Nanobody design against C-lysozyme inhibitor

The target is C-lysozyme inhibitor from Alcaligenaceae: MNKAFQISILALSTLLTAPATAAEIDGKNITEAAGADNALAAEFQRIMKPITPDAPWVESFGVTTTPEIEAVGGKVYDVYRGCKPNDCPTEVYVLLYDRENNKFVSGAFIRSQFKDLTLTESAITWLGDTNTVRAGAIGKHLY

The starting nanobody, numbered sequentially along its chain, is: EVQLVESGGGVVQPGGSLRLSCVASRISIALFRMAWYRQTPGNQRDWLATINILGNQYYADSVKGRFTVSRDNAKNTVYLQMNSLRPEDTALYYCRDEFSDYWGQGTLVTVSS

Folding the sequences together gives this model.
Amino acid sequence: MNKAFQISILALSTLLTAPATAAEIDGKNITEAAGADNALAAEFQRIMKPITPDAPWVESFGVTTTPEIEAVGGKVYDVYRGCKPNDCPTEVYVLLYDRENNKFVSGAFIRSQFKDLTLTESAITWLGDTNTVRAGAIGKHLY
Amino acid sequence: EVQLVESGGGVVQPGGSLRLSCVASRISIALFRMAWYRQTPGNQRDWLATINILGNQYYADSVKGRFTVSRDNAKNTVYLQMNSLRPEDTALYYCRDEFSDYWGQGTLVTVSS
Repeated sequence: MNKAFQISILALSTLLTAPATAAEIDGKNITEAAGADNALAAEFQRIMKPITPDAPWVESFGVTTTPEIEAVGGKVYDVYRGCKPNDCPTEVYVLLYDRENNKFVSGAFIRSQFKDLTLTESAITWLGDTNTVRAGAIGKHLY
Repeated sequence: EVQLVESGGGVVQPGGSLRLSCVASRISIALFRMAWYRQTPGNQRDWLATINILGNQYYADSVKGRFTVSRDNAKNTVYLQMNSLRPEDTALYYCRDEFSDYWGQGTLVTVSS
């Protein structure tokens, strides 16, 4: 599914730990990635903190898929999406993960309403350090 | 449970065209991002195209310009129009909604050189 692989550079023996940790999340959805990478799990809790009180399902990551890859402004991000269990179309998050710095840099949480299977309303909460370029990249994944 | 049934595969010469169909049941595709993938033996499934609930389309570089994804919400069906087919397009083709772990049987496309 994910066509891009993180290239780990093994320059010296002292560098093997960090690149190998980043490689452990290749091809994993966010639930699996958080199980494999405690830093990723902690970063998820941090960036989703504004959402958790009104959407506690995010603490368990929801229904997730394997990430896509986006190149944005010269950087490559993993794009993680998840949705509300048993009500997937109505609440979705999209997050950009920077593997090099082990950080969820930007994201969005979208709450949507439908009438007769037609989208009638969307409310977006932008998360983290979101500029217009990253917002555009996130927007490709919101719907 | 959700069912997605792919069809329209077959044998075609290089440069030919095929249209694949994916009929969904037990979900309304109007509410979901829908995607096409393909798989050759011994390899993982490769993403090809996505169509979102607003109708915006996204493609892998390997198929951009040759393949077109579309949807007919009234028929609960997603399509993949494949033009300018090449021998390397030979694969099993699958559709899925983006949040499902379910994979159907797929539909086989063979491009004979």

Every structure and binding outcome here comes from prediction, and nothing has been measured.

The first candidate changes the starting design, our initial template, by Leu31 to Val, Leu54 to Met and Phe99 to Leu. The predicted effect is neutral. Val31 in CDR1 still meets target Pro89, Phe114 and Leu117, and Met54 in CDR2 still meets target Tyr143. In CDR3, Phe99 lies against target Val63 to Thr65, Arg81 to Cys83 and Cys88, whereas leucine reaches only Cys88. Binder Glu98 also loses its proximity to the like-charged target Glu68, which may offset the lost packing. The template stays.

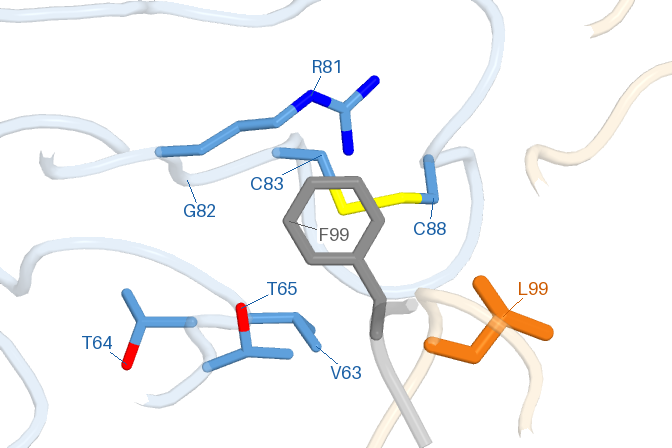
Phe99 to Leu beside target Val63 to Thr65, Arg81 to Cys83 and Cys88, with the old side chain gray, the new one orange and the target blue. The close-ups each come from a single predicted structure, whose polar contacts are dashed; the description keeps to bonds found in a majority of the models.

Ser28 to Asp, in CDR1, is also neutral in its predicted effect and is not kept. Either small polar side chain rests against target Leu117, and the added charge finds no partner. Elsewhere, binder Phe99 loses touch with target Thr65.

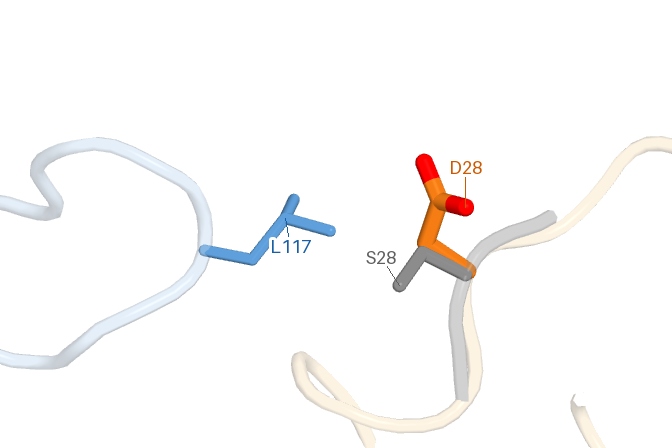
Ser28 to Asp beside target Leu117.

Combining Ser28 to Met, Arg33 to Leu and Ile53 to Trp has a strongly negative predicted effect. The complex can no longer be modelled with confidence. In the template, Arg33 forms a salt bridge with target Glu68, hydrogen bonds to the backbone of target Lys140 and lies against target Tyr143. Ile53 meets target Phe114 and Tyr143, making a backbone hydrogen bond with the latter. Leucine cannot supply arginine's polar bonds and tryptophan may be too bulky, but their effects cannot be separated.

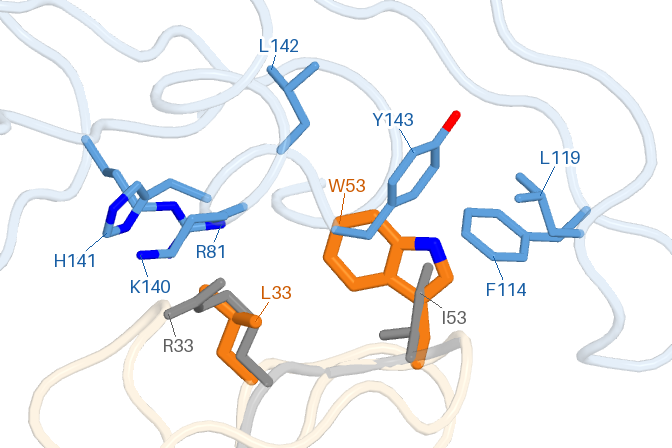
Ile53 to Trp and Arg33 to Leu, overlaid on the template's pose near target Arg81, Phe114 and Lys140 to Tyr143.

With Leu31 to Glu, Ile53 to Met and Phe99 to Trp, the predicted effect is strongly negative. No reliable binding position emerges. A charge facing the nonpolar target Pro89, Phe114 and Leu117 is a plausible cost, though either other substitution could contribute.

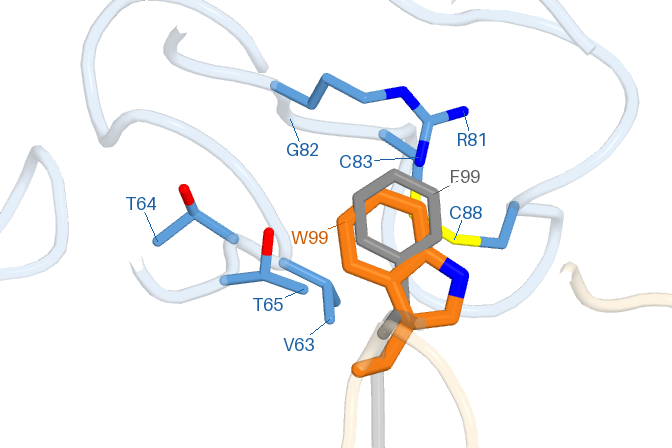
Phe99 to Trp beside target Val63 to Thr65, Arg81 to Cys83 and Cys88.

Leu31 to Gly alone has a negative predicted effect. Without a side chain, the residue only grazes target Pro89 and Phe114 and leaves Leu117. The nanobody shifts, separating binder Ser28 from target Leu117 and breaking Ile53's backbone bond to target Tyr143. Hydrophobic packing here seems to steady the neighboring contacts, and the earlier valine suggests that modest size can suffice.

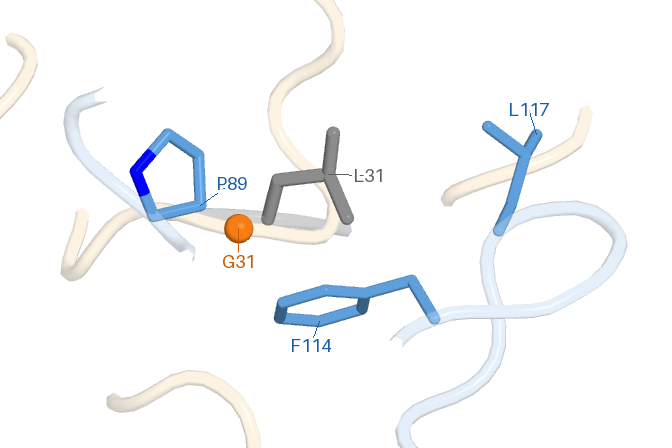
Leu31 to Gly beside target Pro89, Phe114 and Leu117.

The next candidate carries Arg33 to Gln, Ile53 to Asp and Leu54 to Ile, and its predicted effect is strongly negative. Its placement on the target is uncertain. All three original residues touch target Tyr143. Glutamine cannot form a salt bridge, and aspartate probably suits the aromatic surface of target Phe114 and Tyr143 poorly.

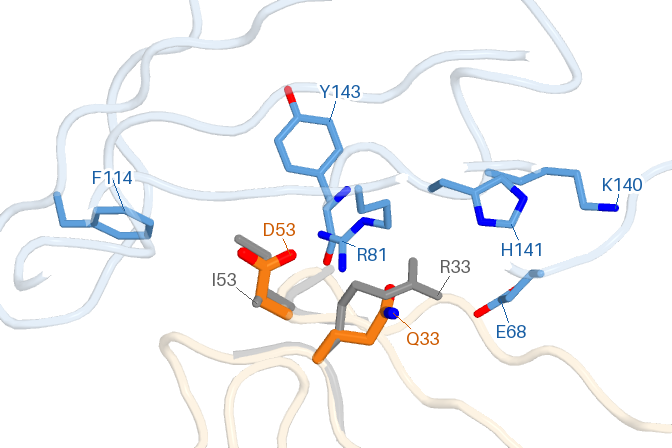
Arg33 to Gln and Ile53 to Asp, overlaid on the template's pose near target Glu68, Arg81, Phe114 and Tyr143.

For Phe99 to Trp on its own, the predicted effect is positive. The larger ring keeps target Val63, Thr65, Arg81, Gly82, Cys83 and Cys88, giving up Thr64 and reaching Val92. It likely fills this site more completely, and binder Glu98 is also no longer close to target Glu68. This candidate becomes the template, and it suggests that the earlier Trp99 combination suffered from its changes at 31 or 53.

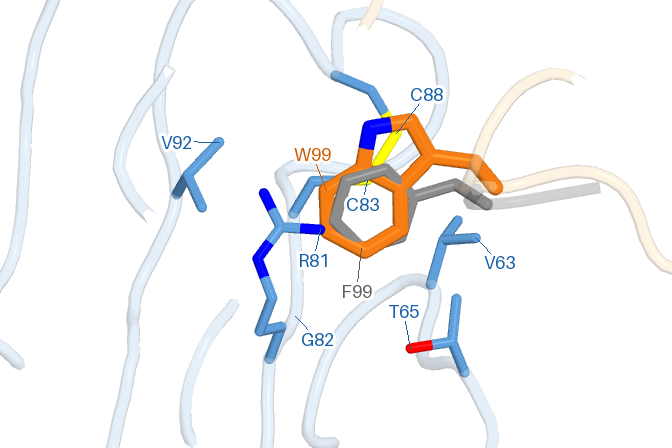
Phe99 to Trp beside target Val63, Thr65, Arg81 to Cys83, Cys88 and Val92.

Phe32 to Leu, Ile53 to Phe and Tyr58 to Arg together give a strongly negative predicted effect. Leu32 loses the ring's contact with target Pro89. Phe53 still meets target Phe114 and Tyr143 but lacks the backbone bond, while Arg58 trades packing on target Lys140 for a salt bridge with target Glu68. The nanobody moves, and Trp99 leaves target Val63, Thr65 and Gly82. The new ion pair apparently cannot repay these losses.

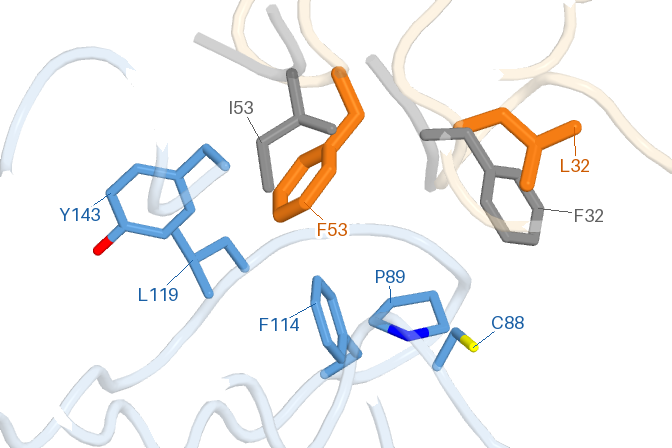
Ile53 to Phe and Phe32 to Leu near target Cys88, Pro89, Phe114, Leu119 and Tyr143.

The predicted effect of Arg33 to Trp, Leu54 to Phe and Tyr58 to Phe is strongly negative. The model settles on no dependable arrangement. Arg33 and Leu54 both lie against target Tyr143 in the template, and two rings may crowd it. Removing Arg33's charge close to target Arg81 does not rescue the combination.

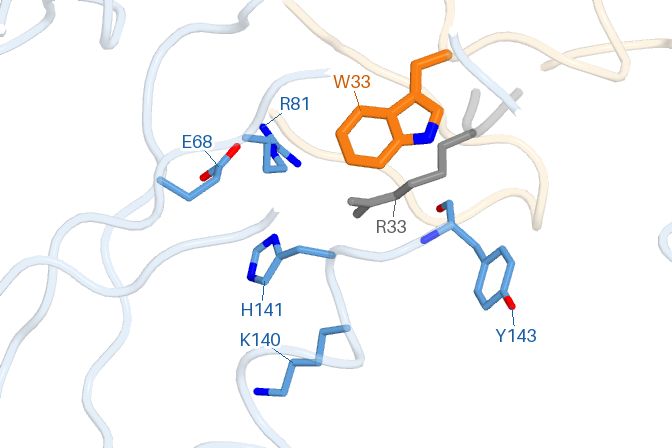
Arg33 to Trp near target Glu68, Arg81, Lys140, His141 and Tyr143.

Ser100 to Glu, in CDR3, has a neutral predicted effect. Serine makes no lasting contact, whereas glutamate reaches target Cys88. Binder Asp101 gains target Thr65, and Trp99 gains target Tyr143 but loses Val63 and Thr65. The salt bridge that binder Glu98 makes with target Arg81 in this template also breaks. Gains and losses seem to cancel, and the template is unchanged.

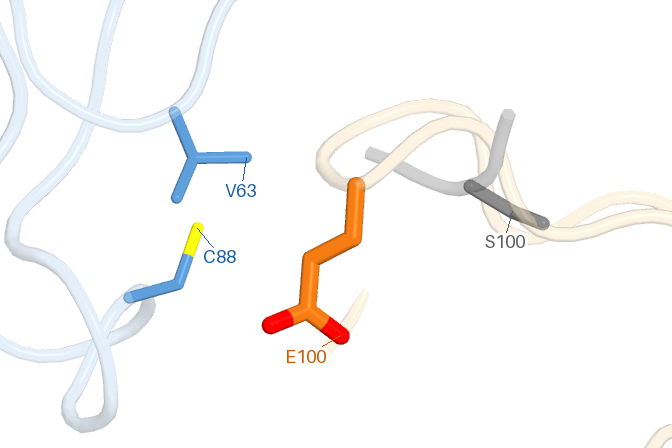
Ser100 to Glu near target Val63 and Cys88.

Changing Tyr58 to Trp, in CDR2, is neutral in predicted effect. Both rings lie against target Lys140, whose long side chain offers a surface for aromatic packing. The extra area finds no further partner, and tyrosine stays.

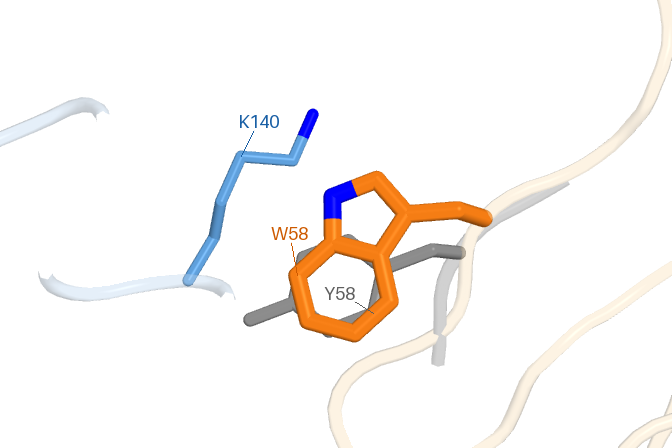
Tyr58 to Trp beside target Lys140.

When Ser28 to Asp, Arg33 to Ala and Trp99 to Thr are combined, the predicted effect is strongly negative. No binding mode can be trusted. Since Asp28 was tolerated alone, suspicion falls on the two shortened side chains, which probably cannot cover target Tyr143 or the site around target Arg81 to Cys83.

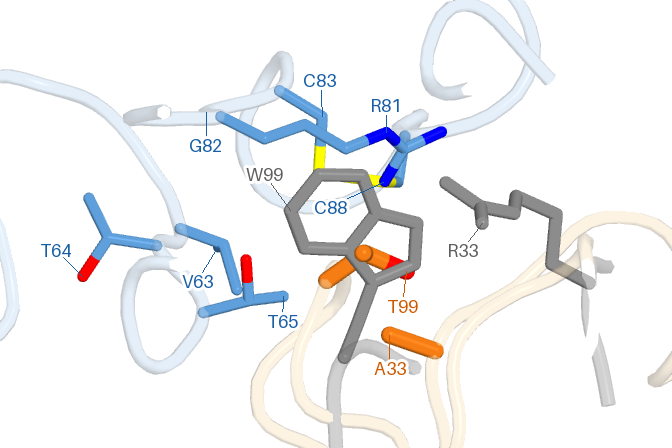
Trp99 to Thr and Arg33 to Ala, with target Val63 to Thr65, Arg81 to Cys83 and Cys88.

A candidate with Phe32 to Tyr, Asn52 to Asp and Tyr58 to Phe has a positive predicted effect. Each residue keeps its target partner: Pro89 for Tyr32, Tyr143 for Asp52 and Lys140 for Phe58. These substitutions adjust polarity while largely preserving shape, and the contacts do not explain the gain. All three enter the template.

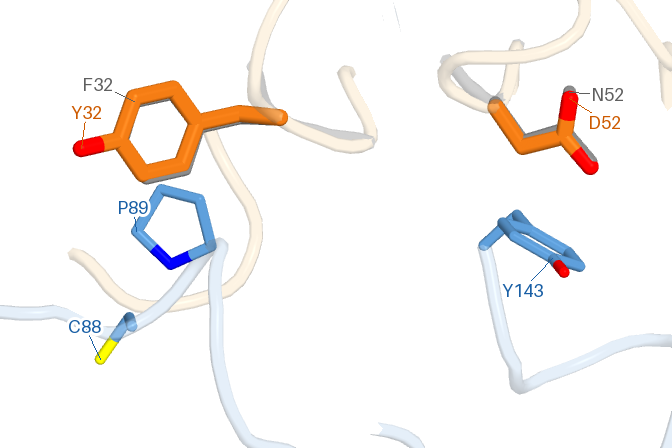
Phe32 to Tyr and Asn52 to Asp near target Cys88, Pro89 and Tyr143.

For Ala30 to Gly, Asp52 to Asn and Phe58 to Tyr, the predicted effect is strongly negative. Gly30 loses a faint contact with target Leu117, Asn52 stays on target Tyr143, and Tyr58 no longer holds target Lys140. Binder Ser28 leaves target Leu117, Glu98 loses its salt bridge, and Trp99 exchanges target Val63 for Tyr143, although Asp101 gains target Thr65. The two reversions may matter, but glycine could also loosen CDR1.

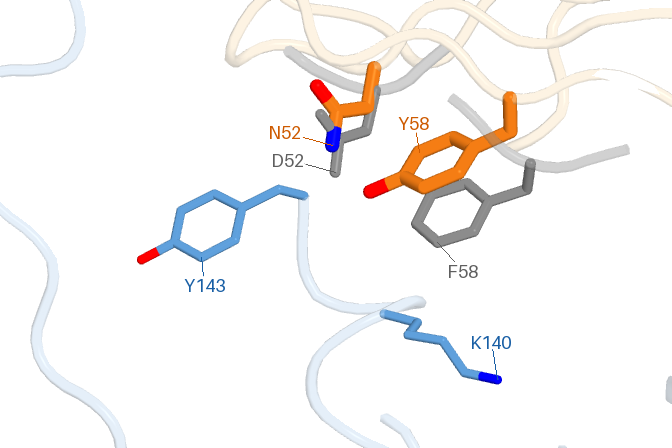
Asp52 to Asn and Phe58 to Tyr near target Lys140 and Tyr143.

In CDR3, Glu98 to Gly, Ser100 to Glu and Asp101 to Arg have a positive predicted effect. Gly98 gives up the salt bridge and only brushes target Thr65 and Arg81. Glu100 now lies against target Thr65 and Thr66, hydrogen bonding to both the backbone and side chain of Thr66. Arg101 meets target Val63, which Trp99 releases. Glu100 alone was neutral in an earlier template, so its new bonds may depend on its neighbors, perhaps on glycine's flexibility. All three are carried forward.

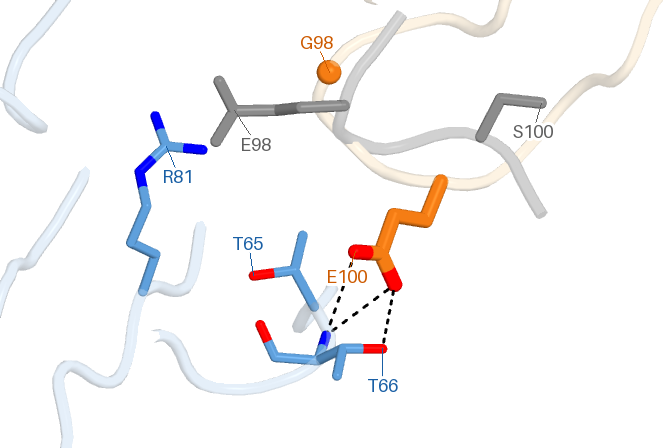
Ser100 to Glu and Glu98 to Gly near target Thr65, Thr66 and Arg81.

Leu54 to Glu, Gly98 to Asp and Trp99 to Phe produce a strongly negative predicted effect. The interface is no longer credibly modelled. Glutamate puts a charge where leucine meets target Tyr143, aspartate may restrict CDR3, and phenylalanine undoes an earlier gain. Any of these could contribute.

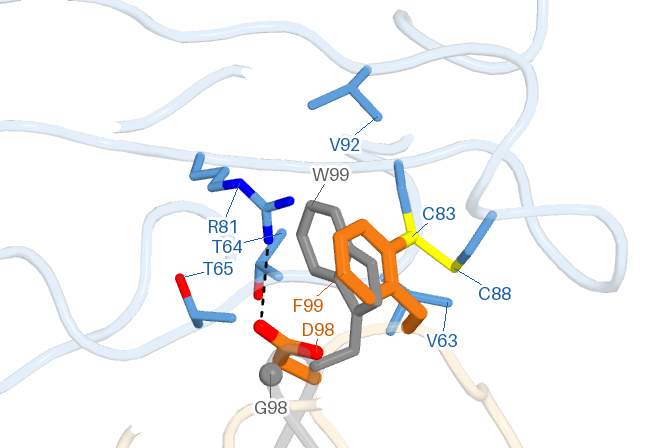
Trp99 to Phe and Gly98 to Asp near target Val63 to Thr65, Arg81, Cys83, Cys88 and Val92.

With Tyr32 to Val, Arg33 to Val and Phe58 to Tyr, the predicted effect is strongly negative. The nanobody has no well-defined placement. The valines remove the ring against target Pro89 and the side chain that bonds to the backbone of target Lys140, and both are probably too short to replace them.

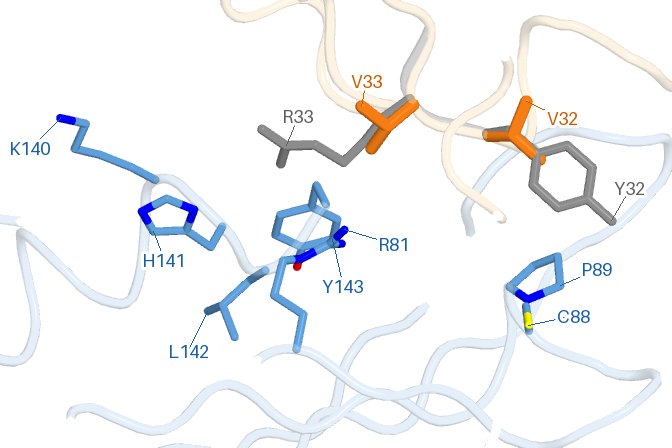
Arg33 to Val and Tyr32 to Val, overlaid on the template's pose near target Arg81, Pro89 and Lys140 to Tyr143.

Arg33 to Gln, Ile53 to Tyr and Leu54 to Ile have a strongly negative predicted effect. The modelled complex is again unreliable. This repeats an earlier combination with tyrosine in place of aspartate at 53, so a buried charge is unlikely to be the whole explanation. Disturbing three contacts with target Tyr143 at once may be enough.

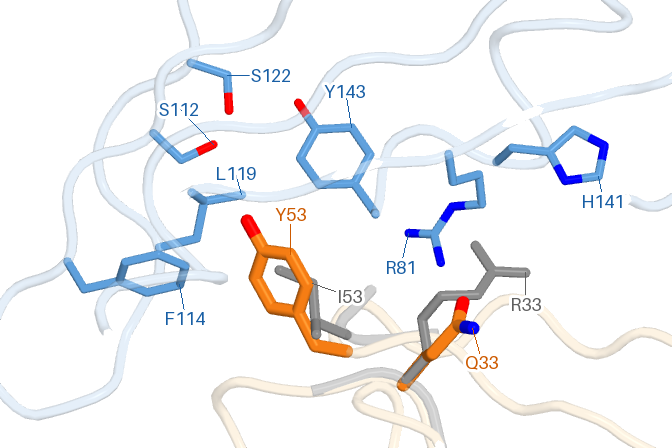
Ile53 to Tyr and Arg33 to Gln, overlaid on the template's pose near target Arg81, Phe114, Leu119, His141 and Tyr143.

The best design carries Tyr32, Asp52, Phe58, Gly98, Trp99, Glu100 and Arg101. Its interface is confidently modelled, and its predicted effect relative to the start is strongly positive. Its sequence is: EVQLVESGGGVVQPGGSLRLSCVASRISIALYRMAWYRQTPGNQRDWLATIDILGNQFYADSVKGRFTVSRDNAKNTVYLQMNSLRPEDTALYYCRDGWERYWGQGTLVTVSS

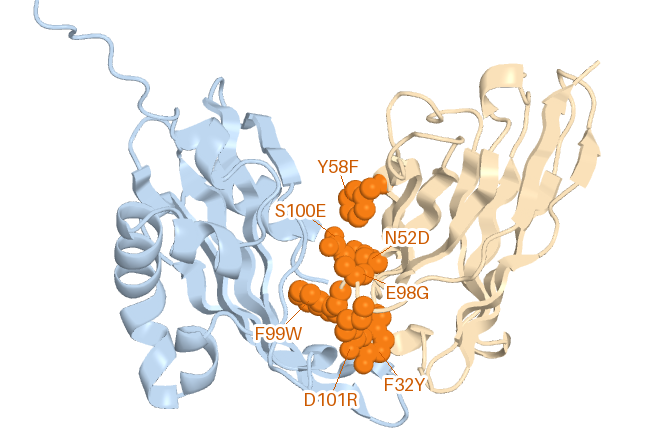
The final complex, with the target pale blue, the binder pale orange and the side chains that differ from the start as orange spheres.

On this target, the predictions favor a large aromatic at binder position 99, filling the site lined by target Thr65, Arg81 to Cys83, Cys88 and Val92. Trp99 is the only gain isolated to one substitution. They favor an aliphatic side chain at 31 against target Pro89, Phe114 and Leu117, and the best design keeps rings at 32 and 58 against target Pro89 and Lys140. Gly98, Glu100 and Arg101 are favored as a set, with glutamate bonding to target Thr66.

Around target Tyr143, the predictions favor keeping Arg33 and Ile53, with their hydrogen bonds to the target backbone, alongside Asp52 and Leu54. Every candidate replacing Arg33 or Ile53 has a strongly negative predicted effect, although neither is ever changed alone. The predictions argue against stripping the side chain from 31 and, less directly, against charges at 31, 53 or 54 and shortened side chains at 32 or 33. A new salt bridge appears to be poor compensation for disturbed packing.